Engineer: This nanobody covers a mostly helical surface, rich in leucines and acidic residues, on a carrier domain-containing protein from an unclassified Phenylobacterium.

Target: MEFNELRQLMADVFECDAEKITIDSTPDTLEAWDSLRLLDLILAIEQQADIEISPDRLEDMMSVPAILGIIKETQAGR

Starting binder: QVQLVESGGGLVQAGGSLRLSCAASGYTDSIRVMGWFRQAPGKEREGVAAMSTDKDYILYADSVKGRFTISRDKGKNTVYLQMDSLKPEDTATYYCAALVSRRGGPNAYQWGQGTQVTVSS

Analyst: Every structure and binding outcome here is computed, not measured. Numbering is sequential along each chain, without an antibody scheme. All edits are in the binder, and each mutant is compared with the reference, the best design so far.

Engineer: Gly35 in CDR1 grazes target Leu36, and Asp54 in CDR2 has no stable contact. Would G35N/D54W lose grip?

Analyst: Yes, its predicted grip loosens greatly. No reliable pose emerges, so contacts cannot explain why.

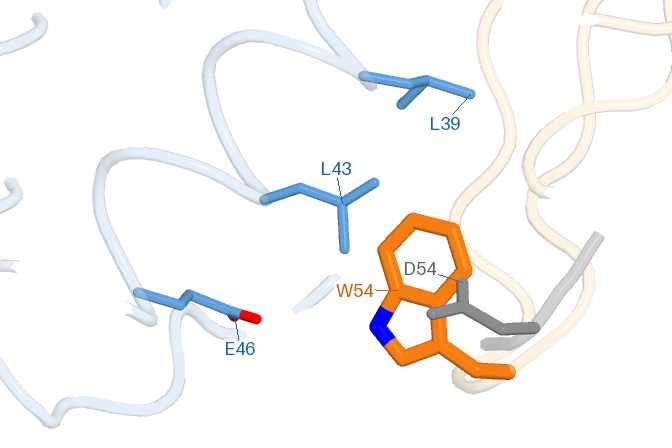
D54W, old side chain gray and new orange, with target Leu39, Leu43 and Glu46 in blue. Here and below, any dashes link polar atoms that lie close in one sampled model; a bond that most other predictions lack is treated as absent in the text.

Engineer: Leu59 in CDR2 rests against target Leu38, Leu39, Leu58 and Glu59. Asn107 in CDR3 hydrogen-bonds to target Asp40 and, through its backbone, Arg37. True or false: L59F/N107Q strengthens binding.

Analyst: False; predicted binding weakens. Phe59 trades target Leu58 and Glu59 for Ser35 and Met62, while Gln107 keeps only the Asp40 bond. Either change could be responsible.

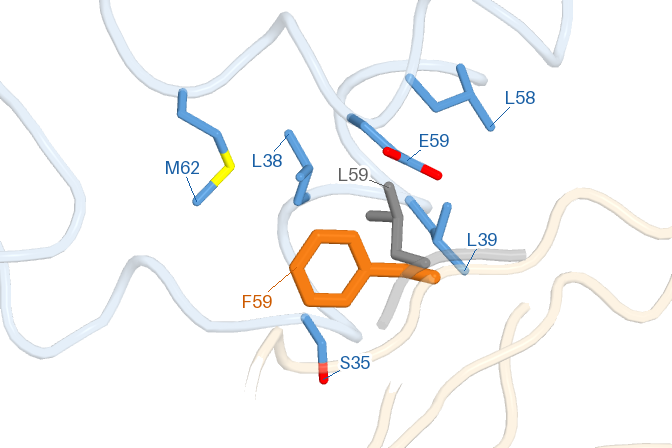
L59F with target Ser35, Leu38, Leu39, Leu58, Glu59 and Met62.

Engineer: In CDR3, Ala97 brushes target Leu36 and Pro106 lies against target Glu15. Should A97H/P106R go into affinity maturation?

Analyst: No; it is predicted to undermine binding severely. Arg106 forms a salt bridge with target Asp12, but the pose shifts and binder Arg32 loses its bridge to target Asp40, perhaps outweighing that gain.

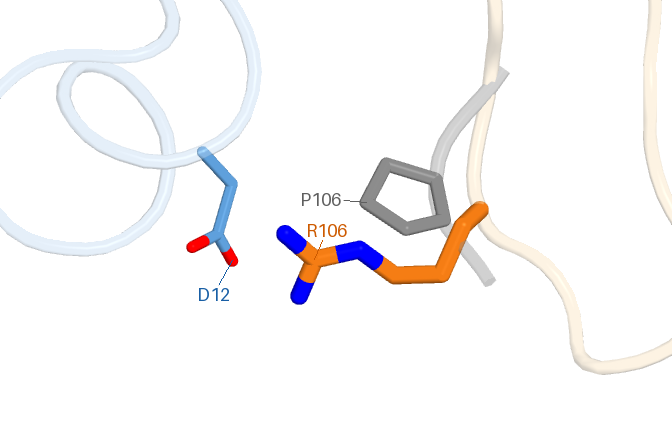
P106R with target Asp12, the old binder overlaid on the new pose.

Engineer: CDR3's Leu99 and Tyr109 both contact target Leu36 and Arg37. The leucine also meets target Asp40, and the tyrosine hydrogen-bonds to target Asp34. Would dropping L99R/Y109Q mean missing a better binder?

Analyst: Yes, keep it; predicted binding improves, making it the reference. Arg99 retains the leucine's contacts, adding a salt bridge to target Asp40 and a hydrogen bond to target Val13's backbone. Binder Tyr57 gains one to target Ile53's backbone. These gains may outweigh the like charge of nearby target Arg37, and Gln109 holding only Leu36.

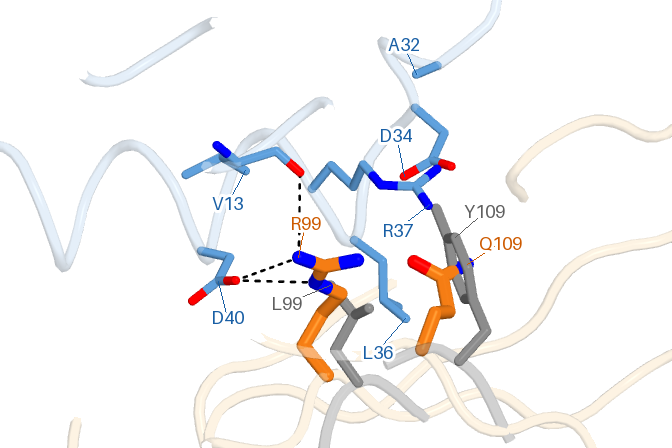
L99R/Y109Q with target Val13, Asp34, Leu36, Arg37 and Asp40.

Engineer: Met51 in CDR2 skims target Leu39, and Asn107 still bonds to target Asp40. Is M51F/N107Q better, worse or the same as the reference?

Analyst: Worse, by prediction. Phe51 adds no contact and Gln107 loses the bond, so the longer amide may fit poorly.

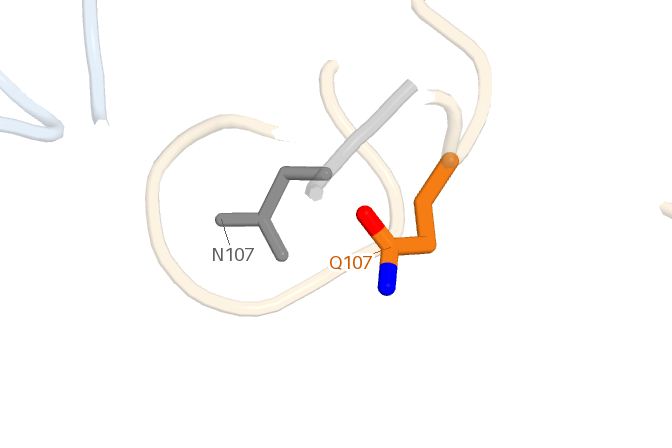
N107Q, the old binder overlaid on the new pose, with no target residue close enough to draw.

Engineer: Tyr57 in CDR2 nestles among target Ile42, Leu43, Glu46, Pro55 and Leu58, hydrogen-bonding to Glu46 and Ile53. Ala98 in CDR3 grazes target Leu36. Would Y57F/A98G lose grip?

Analyst: No, its modelled grip stays about the same. Phe57 loses the hydrogen bonds but keeps the packing and adds target Leu39, suggesting the ring matters more than the hydroxyl.

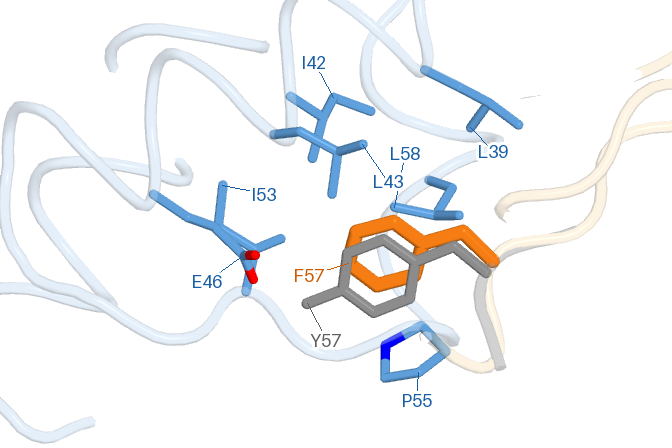
Y57F with target Leu39, Ile42, Glu46, Ile53 and Leu58.

Engineer: Lys55 in CDR2 forms a salt bridge with target Glu46, while Ala98 brushes target Leu36. True or false: K55L/A98R strengthens binding.

Analyst: False; computed binding gets weaker. Leu55 has no lasting contact and Arg98 adds none, so the lost charge pair is the likely cost.

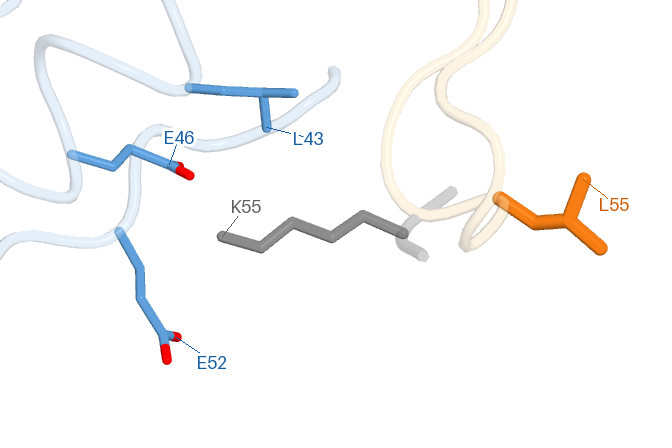
K55L with target Leu43, Glu46 and Glu52.

Engineer: Tyr57 covers the patch around target Ile42, and Arg99 holds target Val13, Leu36, Arg37 and Asp40. Should Y57N/R99T go into affinity maturation?

Analyst: No; predicted binding falls sharply. Asn57 retains only target Leu58, and Thr99 only target Leu36. Both are probably too short to span their sites.

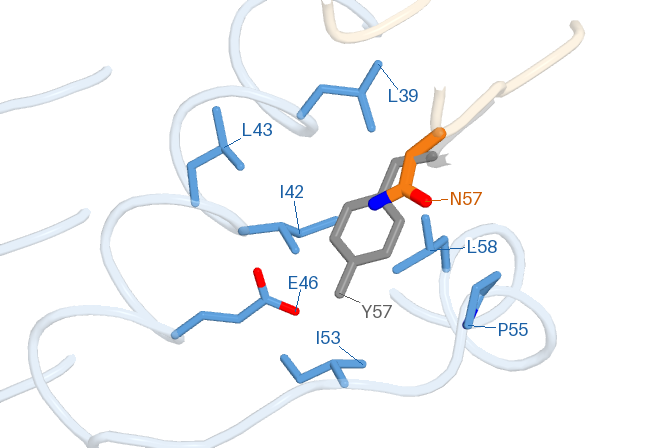
Y57N with target Ile42, Glu46, Pro55 and Leu58.

Engineer: Ser52 in CDR2 lightly meets target Leu39 and Leu43, and Lys55 pairs with target Glu46. Would dropping S52Y/K55G mean missing a better binder?

Analyst: No, drop it; expected binding declines steeply. Crowding by tyrosine and loss of the bridge are plausible causes, but there is no dependable pose to check.

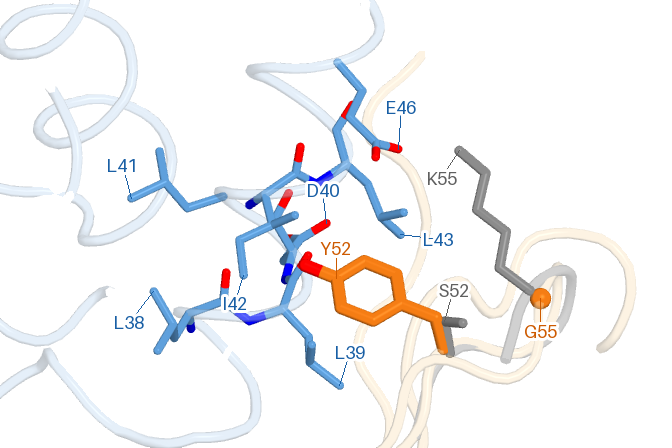
S52Y/K55G overlaid on the earlier pose, with target Leu39, Leu43 and Glu46.

Engineer: Y57N/R99N replaces the ring beside target Ile42 and the arginine bridging to target Asp40. Is it better, worse or the same?

Analyst: Far worse, by prediction. Asn99 hydrogen-bonds to target Asp40, but Asn57 again reaches only target Leu58. A neutral bond apparently cannot make up for the missing ring and charge.

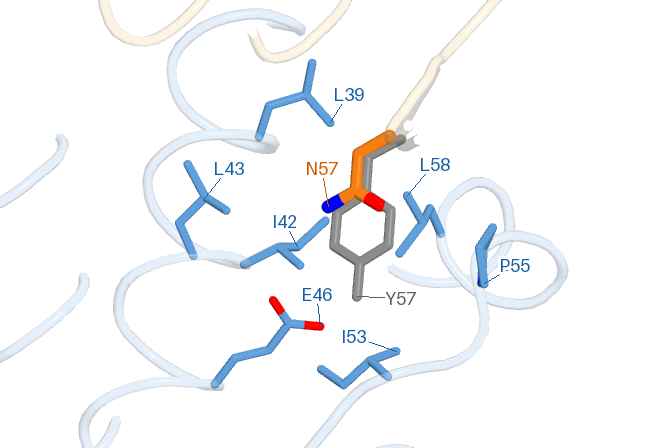
Y57N with target Ile42, Leu43, Glu46 and Leu58.

Engineer: In CDR1, Arg32 bridges to target Asp40 and contacts Leu43, while Met34 skims target Leu36. Would R32Q/M34V lose grip?

Analyst: No, its predicted grip is essentially unchanged. Gln32 merely grazes target Leu43 and Val34 stays marginal, so this salt bridge looks dispensable.

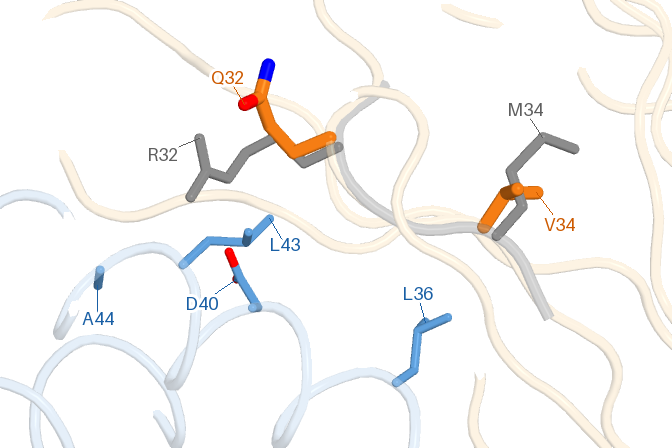
R32Q/M34V with target Leu36, Asp40 and Leu43.

Engineer: Ser52 only brushes target Leu39 and Leu43, and Asp54 has no settled partner. True or false: S52A/D54S strengthens binding.

Analyst: True, predicted binding improves, and this mutant becomes the reference. Ala52 settles against target Leu43, which Ser54 just reaches. Nonpolar contact may help, as may removing negative charge near an acidic surface.

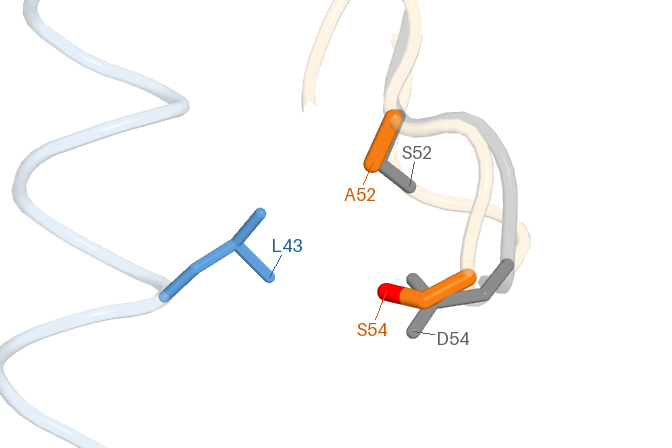
S52A/D54S with target Leu43.

Engineer: Arg32 pairs with target Asp40, and Ala52 contacts target Leu43. Should R32I/A52V go into affinity maturation?

Analyst: Yes; it is predicted to boost binding and becomes the reference. Val52 spans target Leu39 and Leu43, while binder Gln109 gains a hydrogen bond to target Asp34 and contact with Arg37. Together these may more than repay the bridge lost at Ile32.

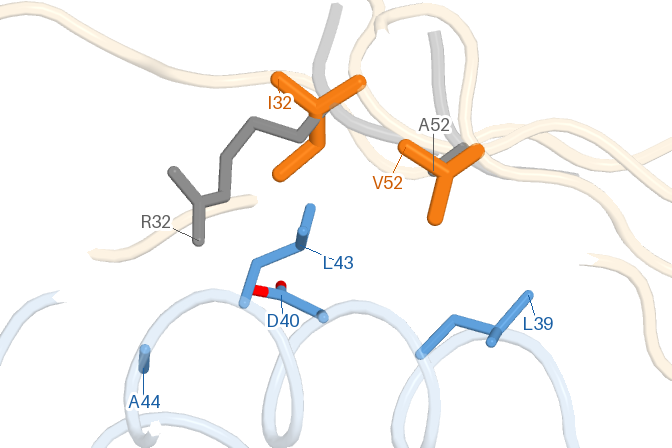
R32I/A52V with target Leu39, Asp40 and Leu43.

Engineer: Tyr57 lies against target Ile42, Glu46, Pro55 and Leu58, and Pro106 against target Glu15. Would dropping Y57S/P106N mean missing a better binder?

Analyst: No, drop it; modelled binding declines greatly. Losing the ring is a likely cause, though no trustworthy pose shows it.

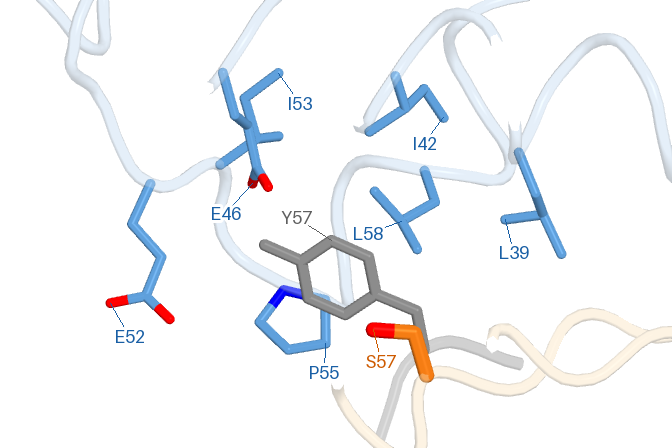
Y57S overlaid on the earlier pose, with target Ile42, Glu46, Pro55 and Leu58.

Engineer: Val52 touches target Leu39 and Leu43, and Asn107 bonds to target Asp40. Is V52M/N107D better, worse or the same?

Analyst: Worse, as computed. Met52 adds target Ile42, but Asp107 loses its hold, possibly repelled by target Asp40.

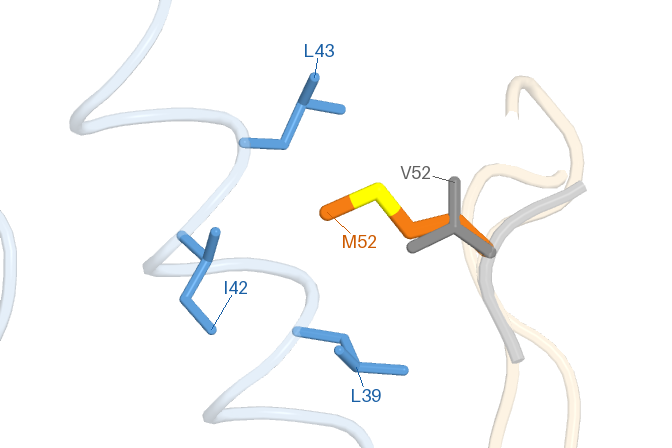
V52M with target Leu39, Ile42 and Leu43.

Engineer: Lys55 bridges to target Glu46, and Ala97 grazes target Leu36. Would K55N/A97V lose grip?

Analyst: Yes, its predicted grip loosens drastically, leaving no reliable pose. Asparagine cannot form the salt bridge, though valine's extra bulk could also contribute.

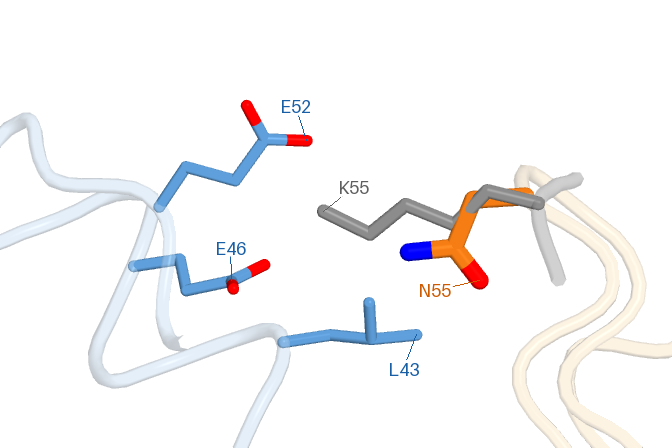
K55N overlaid on the earlier pose, with target Leu43, Glu46 and Glu52.

Engineer: Arg99 and Asn107 both engage target Asp40. True or false: R99F/N107D strengthens binding.

Analyst: False; predicted binding gets far weaker. Phe99 merely rests against Asp40, Asp107 disengages, and binder Gln109 loses target Asp34 and Arg37. The loop's polar network seems to unravel.

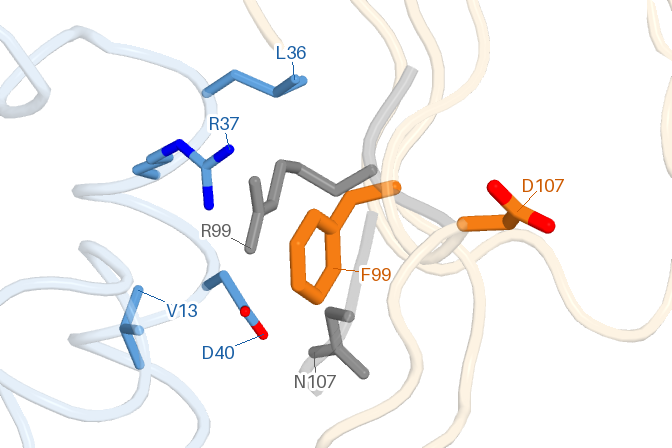
R99F/N107D with target Val13, Leu36, Arg37 and Asp40.

Engineer: Gly35 skims target Leu36, and Asn107 hydrogen-bonds to target Asp40. Should G35W/N107R go into affinity maturation?

Analyst: No; expected binding drops sharply, with no credible pose. Both mutants replacing Gly35 fare this way, suggesting little room there, but neither isolates that edit.

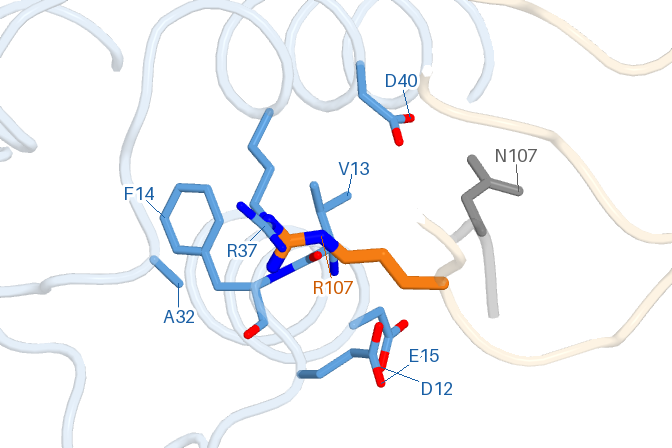
N107R overlaid on the earlier pose, with target Glu15, Arg37 and Asp40.

Engineer: Which design comes out best?

Analyst: The one carrying R32I/S52V/D54S/L99R/Y109Q. It is predicted to bind far better than the start, with a confidently modelled interface.

Final binder: QVQLVESGGGLVQAGGSLRLSCAASGYTDSIIVMGWFRQAPGKEREGVAAMVTSKDYILYADSVKGRFTISRDKGKNTVYLQMDSLKPEDTATYYCAARVSRRGGPNAQQWGQGTQVTVSS

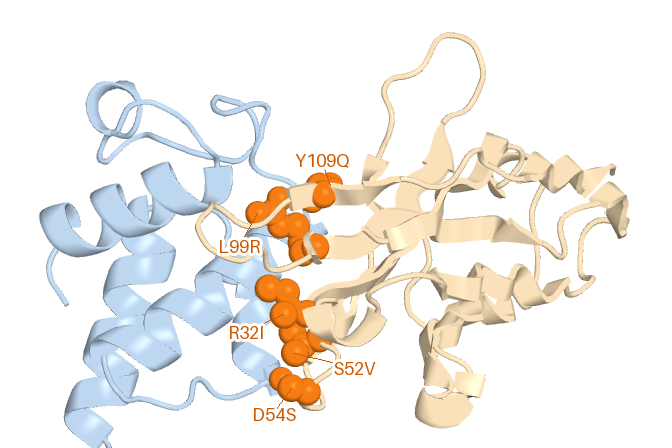
The final complex, target pale blue and binder pale orange, with side chains that differ from the start as orange spheres.

Engineer: What does this target want from a binder?

Analyst: The predictions favor nonpolar cover for its leucines: binder Val33 and Phe37 on target Leu36, Val52 on target Leu39 and Leu43, and Leu59 on target Leu38, Leu39 and Leu58. Binder position 57 suits an aromatic ring, tyrosine or phenylalanine.

Around that core, they favor positive charges and hydrogen-bond donors facing the acids: binder Lys55 at target Glu46, Lys65 at target Glu59, Arg99 and Asn107 at target Asp40, and Gln109 at target Asp34. With Arg99 present, binder position 32 seems to need no charge.

Because the edits come in pairs, individual effects remain inferences. Still, the predictions argue against shrinking the binder's ring at 57, removing the positive charge at 55 or 99, replacing Asn107, enlarging Gly35 or Ala97, or putting a bulky ring at 52.